# Side-chain replacements in a nanobody against a putative RNA-binding protein

The target is a putative RNA-binding protein from Gammaproteobacteria.

Target sequence: MNTAFKQALKAKAHHLKPVILIGAKGLTPPVIEETSHALNAHELIKVKINGAEKEDREIMIHDLCDALQAELIQVIGNTAVIYRKKED

Starting nanobody, numbered sequentially along the chain: QVQLVESGGGMVQPGGSLRLSCAASGFTVSSYLMSWVRRAPGKGPEWVSYIFKSGLTKLYADSVKGRFTISRDNAKNTLYLQMNSLKPEDTALYYCARVEFVKGPKEYWGQGTQVTVSS

Folding the sequences together gives this model.
């Protein structure tokens, strides 16, 4: 993903509300599946992670993106903006 | 070509320990999300533990948290489940699974290894 496209996605994400909430149980299979469905529907989503320290959130965000083949666009506090191009 | 072979099951008394192994071939375990799943008598499958590709995120079902530890040895292409403080309710057929979420949930399973916890 080039820098210009990533900056455009950051701008678009500014208006989004979180659609995925990750709680104390973490990256459970239902949460991963729900996130995949949200990416298929919207391509660009916000994921909010509650109940974890910063270092653990960073690991969780990277592992989630890796599991779903999604791109991490930015992290603001406990919210991650992630992107995956829709499949035909 | 993808194969998963579980081993290390057996009979053990309550409070005992077992270490399950899952030998993988046809793929590299560190390139996938890997899981242990169990099927108790008369029940459907229950996920037990997950380990993510990074090896840094590990998840456990509430019923086993604090007693079981998932790990892997990348050099041996093998997944492990260390089971301590075993209880009769842990009696089940234990499977190693490779999990994919991108193109819909897909799981590749081994044949399982039996764990029996009884007096």
């Amino acid at each position: 993903m080039n820098t210009a496209f990533k900056q455009a996605l950051k701008a678009k994400a500014h208006h989004l509300k979180p659609v995925i909430l990750i709680g104390a149980k973490g990256l459970t299979p239902p949460v991963i599946e729900e996130t995949s469905h949200a990416l298929n529907a919207h391509e660009l989503i916000k994921v909010k992670i509650n109940g974890a320290e910063k270092e653990d959130r960073e690991i969780m965000i990277h592992d989630l993106c890796d599991a779903l083949q999604a791109e991490l666009i930015q992290v603001i506090g406990n919210t991650a903006v992630i992107y995956r191009k829709k499949e035909d | 070509q993808v194969q998963l072979v579980e081993s290390g099951g057996g009979m053990v008394q309550p409070g005992g320990s077992l270490r399950l192994s899952c030998a993988a071939s046809g793929f590299t375990v560190s390139s996938y999300l890997m899981s242990w799943v169990r099927r108790a008598p008369g029940k459907g499958p229950e996920w037990v533990s997950y380990i993510f590709k990074s090896g840094l995120t590990k998840l456990y079902a509430d019923s086993v948290k604090g007693r079981f530890t998932i790990s892997r040895d990348n050099a041996k292409n093998t997944l492990y489940l260390q089971m301590n403080s075993l209880k009769p309710e842990d009696t089940a057929l234990y499977y190693c699974a490779r999990v994919e979420f991108v193109k819909g949930p897909k799981e590749y399973w081994g044949q399982g290894t039996q764990v029996t916890v009884s007096s």

Every structure here is a prediction, and every statement about binding is inferred from those structures without any measurement.

## 1. S54G/L56Y

Problem: How does the starting nanobody respond to S54G/L56Y in CDR2?

Solution: The mutant is a poorer predicted binder. Originally, S54 hydrogen-bonds to target D63 and L56 rests against target I59. Glycine lacks the hydroxyl and tyrosine adds bulk, but the mutant cannot be placed reliably, and neither replacement can be singled out. The starting nanobody remains the working design.

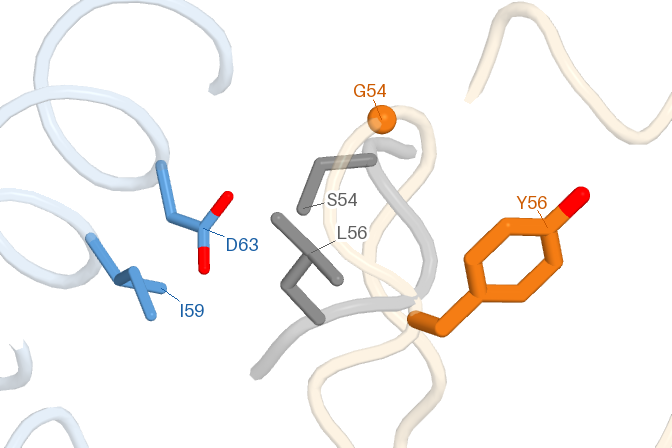
S54G/L56Y near target I59 and D63, with old side chains gray, new ones orange and target residues blue. The close-ups each come from a single predicted structure, whose polar contacts are dashed; the text counts only contacts that most of the models share.

## 2. S54V

Problem: What does the single CDR2 replacement S54V do?

Solution: It is predicted to impair binding and is dropped. Valine has no hydroxyl to offer target D63. Losing serine's hydrogen bond is a plausible cause, though the modelled complex is too uncertain to show new contacts.

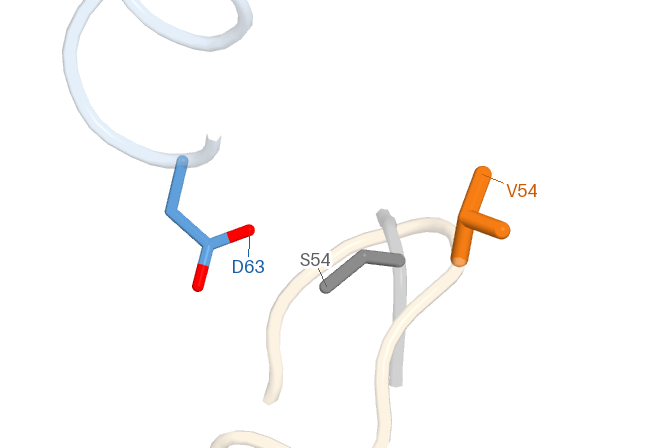
S54V beside target D63.

## 3. S54I

Problem: How does a larger branched side chain fare in S54I?

Solution: This mutant also comes out behind in the prediction and is set aside. No dependable binding geometry emerges. Like glycine and valine, isoleucine cannot make serine's side-chain hydrogen bond to target D63.

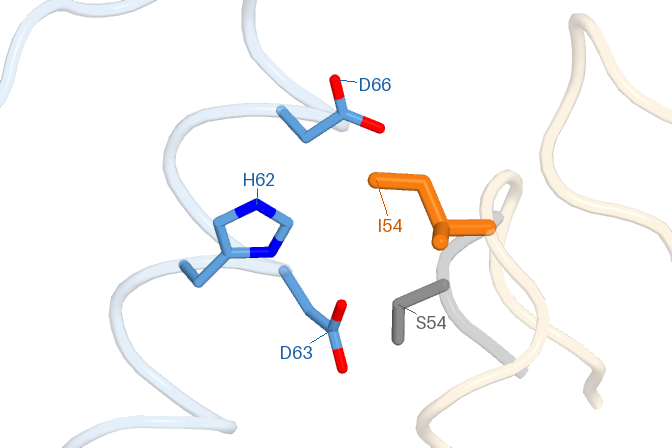
S54I with target H62, D63 and D66.

## 4. F101Y/K103G

Problem: What follows from F101Y/K103G in CDR3?

Solution: The mutant is a better predicted binder and becomes the working design. F101 lies against target P29, I32 and E33, whereas Y101 keeps I32 and E33 and trades P29 for L68. Binder K103 only grazes target E87, and G103 has no lasting contact. Tyrosine may fit these helical residues better, or glycine may relax the loop; this mutant cannot separate the two.

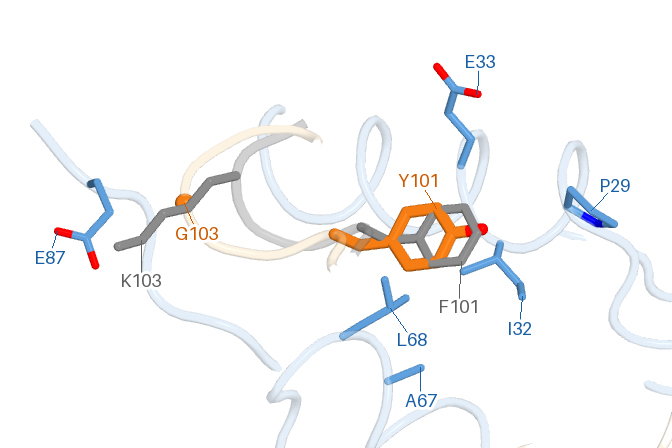
F101Y/K103G with target P29, I32, E33, L68 and E87.

## 5. Y50V/Y101D

Problem: What happens when Y50V/Y101D replaces tyrosines in CDR2 and CDR3?

Solution: Predicted binding is greatly impaired, so both tyrosines stay. In the working design, Y50 covers target P29 and I32, and Y101 meets target I32, E33 and L68. The mutant's placement is unresolved. Both new side chains are smaller, and aspartate could repel target E33, so either may contribute.

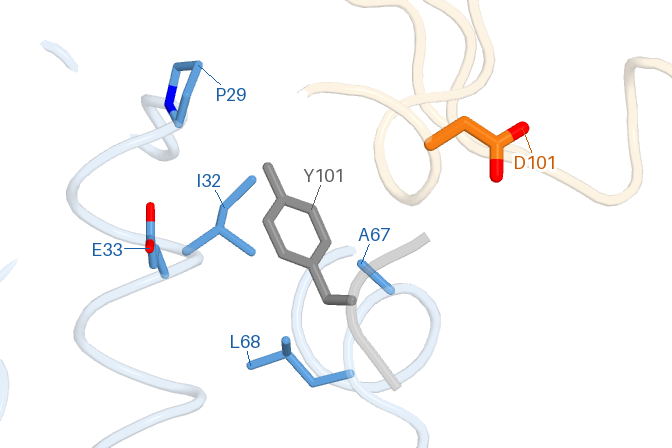
Y101D, laid onto the working design's pose, with target P29, I32, E33 and L68.

## 6. Y50F/Y101I

Problem: How do the same positions respond to the hydrophobic pair Y50F/Y101I?

Solution: The mutant falls far behind in the prediction and is discarded. The tyrosines' contacts around target I32 give way to an uncertain complex. Hydrophobicity alone seems insufficient: the hydroxyl at binder position 50, the ring at 101, or both may matter.

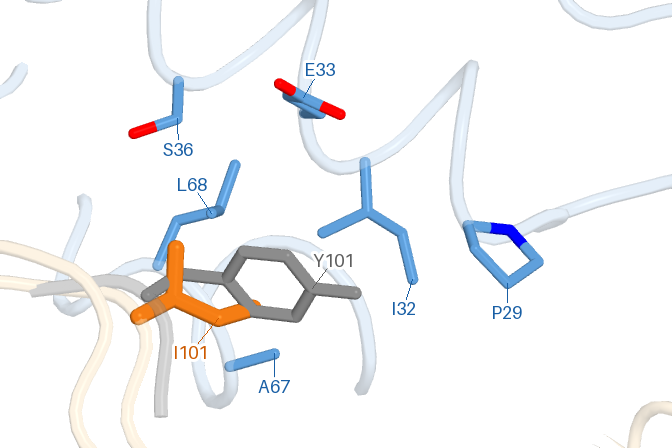
Y101I with target P29, I32, E33, S36 and L68.

## 7. Y101R

Problem: What is the effect of a positive charge in CDR3, through Y101R?

Solution: The result is a poorer predicted binder, and Y101 stays. Arginine leaves target I32, E33 and L68 to touch Q69 and form a salt bridge with E87, close to the target's like-charged R84. The nanobody shifts: its L59 reaches target P29, and its V102 gains a backbone hydrogen bond with target A67. Meanwhile, binder Y50 loses target P29 and I32, and binder F52 loses target L27. The new contacts apparently do not repay the lost aromatic packing.

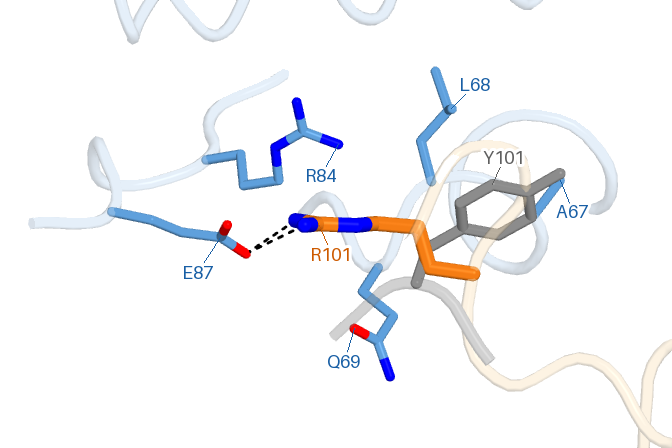
Y101R, with the old binder laid onto the new pose, near target L68, Q69, R84 and E87.

## 8. L59S

Problem: What does a small polar side chain do in CDR2, as L59S?

Solution: It is predicted to improve binding and joins the working design. Leucine leans on target L27, whereas serine hydrogen-bonds to that residue's backbone. Satisfying a backbone polar group may be worth more here than nonpolar contact, even though binder Y101 loses touch with target E33.

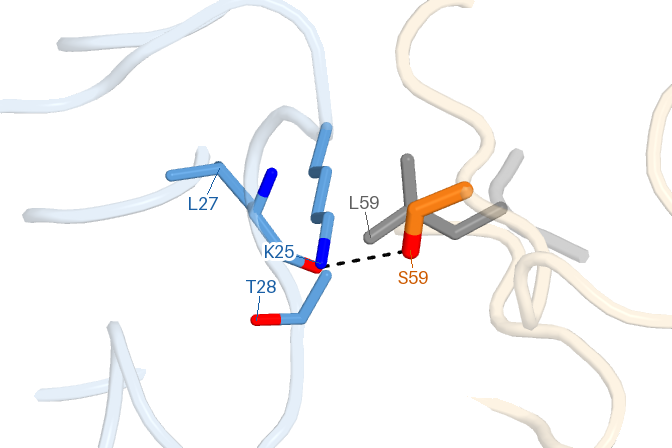
L59S beside target K25, L27 and T28.

## 9. K53W/V102E

Problem: How does K53W/V102E, spanning CDR2 and CDR3, compare?

Solution: It is a far poorer predicted binder and is not kept. K53 forms a salt bridge with target D66, and V102 sits against target Q69. Tryptophan cannot keep that charge pair, and glutamate brings a negative charge toward a fairly acidic site. Without a trustworthy model of the mutant complex, both explanations remain tentative.

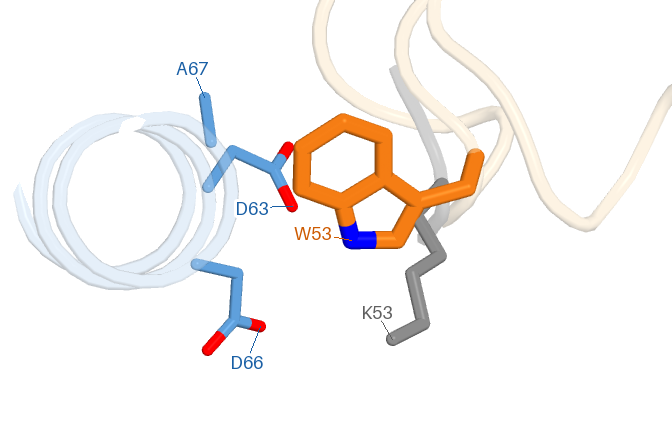
K53W with target D63, D66 and A67.

## 10. Y101F

Problem: What happens when Y101F removes a hydroxyl from CDR3?

Solution: The two come out about level in the prediction, and the working design keeps Y101. Both rings contact target I32 and L68, and phenylalanine also reaches E33. The ring therefore seems to matter more than the hydroxyl, which hints that K103G contributed to mutant 4's gain.

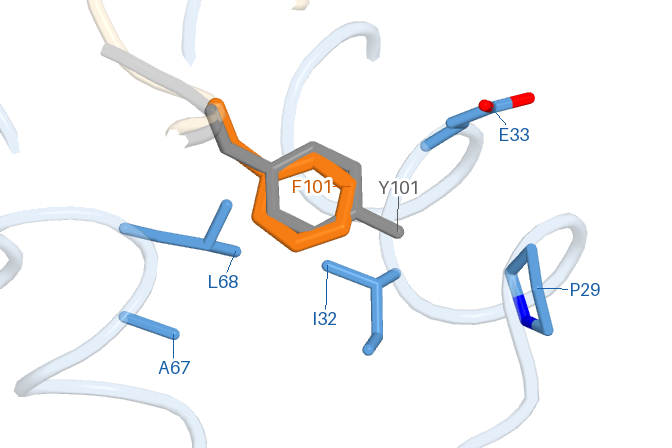
Y101F among target P29, I32, E33, A67 and L68.

## 11. K53R/P105K

Problem: What comes of K53R/P105K, in CDR2 and CDR3 respectively?

Solution: The mutant comes out ahead in the prediction, and both replacements are carried forward. R53 preserves the salt bridge to target D66. Where P105 has no persistent contact, K105 lies against target E33 and forms a salt bridge with it. Binder F52 also gains target A67, binder Y101 regains E33, and the backbone of binder T57 hydrogen-bonds to target D63. The added charge pair is an appealing explanation, but arginine may share the credit.

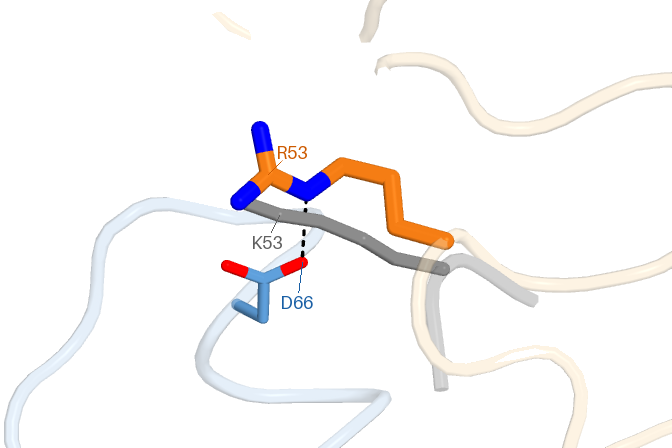
K53R beside target D66.

## 12. S59L/Y101L

Problem: How do leucines in CDR2 and CDR3, S59L/Y101L, affect the working design?

Solution: They are predicted to impair binding severely and are dropped. L59 still touches target L27 but gives up the backbone hydrogen bond. L101 keeps target I32 and L68 but loses E33, and binder framework residue D62 parts from target K25. Mutant 8 suggests that losing serine is part of the cost; losing the ring may add to it.

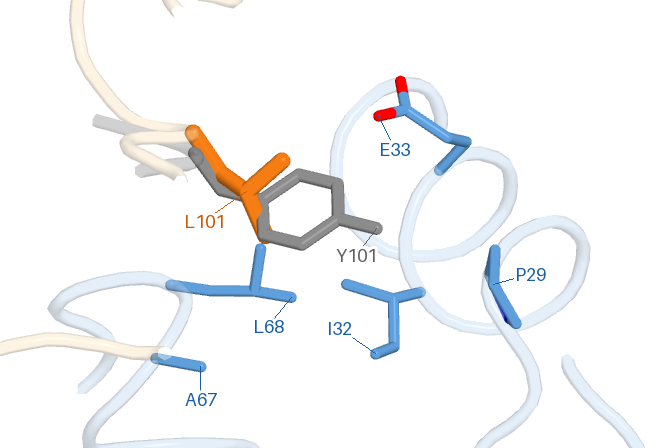
Y101L with target P29, I32, E33, A67 and L68.

## 13. S59R/K105M

Problem: What results from S59R/K105M, which adds a charge to CDR2 and removes one from CDR3?

Solution: The mutant is a much poorer predicted binder, leaving the working design unchanged. R59 loses serine's hydrogen bond and merely brushes target K25, G26, L27 and M60. M105 still touches target E33 but cannot form a salt bridge. Binder D62 loses target K25, while the backbone of binder Y101 gains a hydrogen bond to target S36. The lost polar interactions probably outweigh that gain.

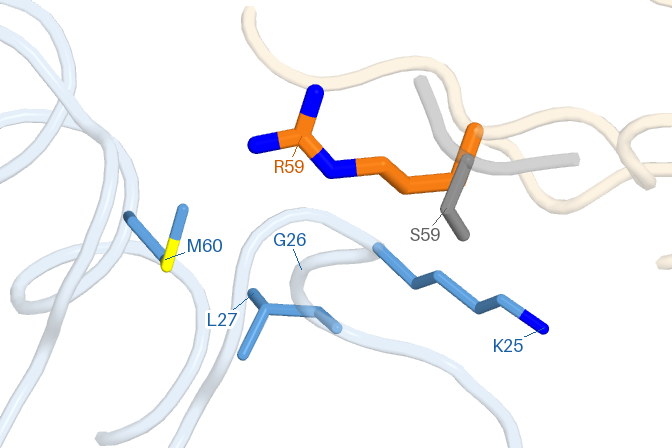
S59R near target K25, G26, L27 and M60.

## 14. L56N/V102Y

Problem: Where does L56N/V102Y, in CDR2 and CDR3, leave the nanobody?

Solution: It ends up behind in the prediction, and neither replacement is kept. L56 makes a hydrophobic contact with target I59, whereas the polar N56 only skims I59 and D63. Y102 meets target Q69 as valine does, with no new partner for its bulk. Looser packing at position 56 is a possible cause, though it is not tested alone.

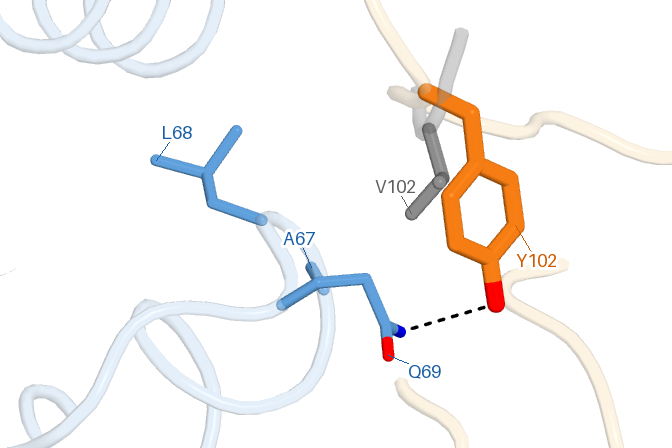
V102Y beside target A67, L68 and Q69.

## 15. R53K/S59L

Problem: What if R53K/S59L restores two starting residues in CDR2?

Solution: Predicted binding is sharply impaired, so R53 and S59 stay. The mutant has no reliable placement. Lysine could in principle pair with target D66 as arginine does, but leucine cannot reproduce serine's hydrogen bond to the target L27 backbone. That fits mutants 8 and 12, without excluding a cost from R53K.

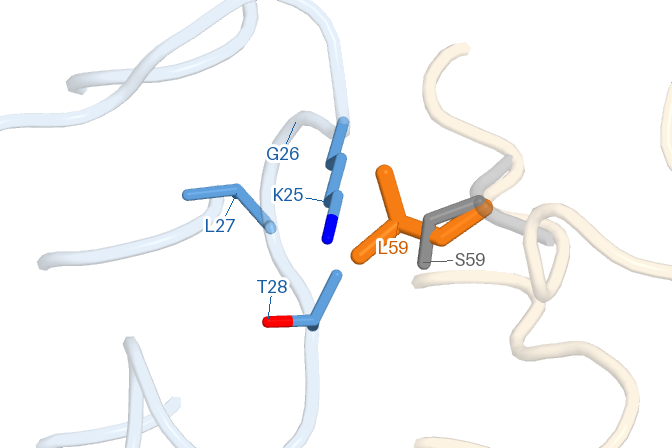
S59L, laid onto the working design's pose, with target K25, G26, L27 and T28.

## 16. S54I

Problem: How does S54I in CDR2 behave in the present working design?

Solution: It again gives a poorer predicted binder and is not adopted. This time I54 contacts target D66, and the backbones of binder I54, G55 and L56 hydrogen-bond to target D63. These bonds apparently fail to make up for losing serine's side-chain bond to D63 and the contact between binder L56 and target I59.

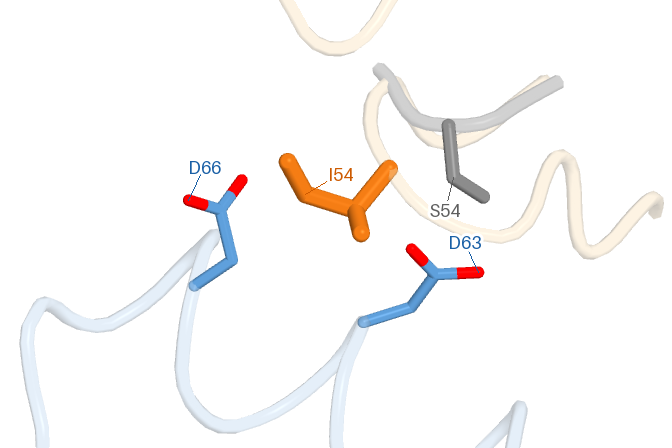
S54I with target D63 and D66.

## 17. R53Y

Problem: What does an aromatic side chain do in CDR2, as R53Y?

Solution: It is predicted to impair binding, and arginine is retained. Tyrosine still lies against target D66, but the salt bridge disappears, suggesting that charge matters here. A backbone hydrogen bond to target D63 also moves from binder T57 to S54, and binder D62 loses target K25.

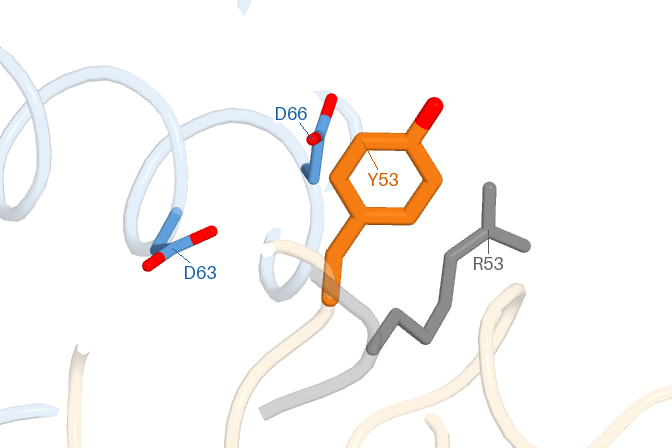
R53Y beside target D63 and D66.

## The final design

The best design overall is mutant 11, which carries K53R/L59S/F101Y/K103G/P105K relative to the start. It is a far better predicted binder than the starting nanobody, and its interface is modelled with confidence.

Final sequence: QVQLVESGGGMVQPGGSLRLSCAASGFTVSSYLMSWVRRAPGKGPEWVSYIFRSGLTKSYADSVKGRFTISRDNAKNTLYLQMNSLKPEDTALYYCARVEYVGGKKEYWGQGTQVTVSS

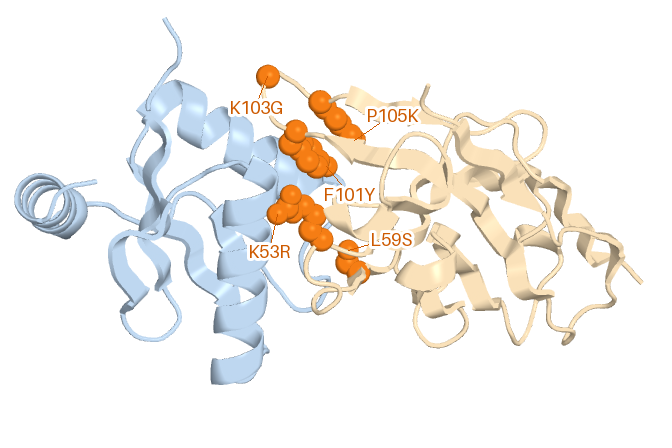
The whole final complex, with the target pale blue, the binder pale orange and side chains that differ from the start as orange spheres.

## What this target wants from a binder

The predictions favor aromatic side chains over the target's nonpolar patch. Binder W47 covers target T28 and P29, Y50 covers P29 and I32, and F52 spans L27, I32, D63 and A67, although W47 and F52 are never varied. At binder position 101, tyrosine and phenylalanine serve about equally against target I32 and L68. Nearby, binder L56 and V102 rest on target I59 and Q69.

Around this packing, the predictions favor small hydroxyl groups and complementary charges. Binder S54 and T57 hydrogen-bond to target D63, and binder S59 to the backbone of target L27. Binder R53 and K105 pair with target D66 and E33 respectively, while binder D62 pairs with target K25.

The predictions argue against branched hydrophobic residues at binder position 54, leucine at 59, arginine at 101 and loss of the positive charge at 53. Arginine at 59, other nonaromatic residues at 101, methionine at 105 and the replacements tried at 50, 56 and 102 also look unfavorable, but that evidence comes only from paired replacements.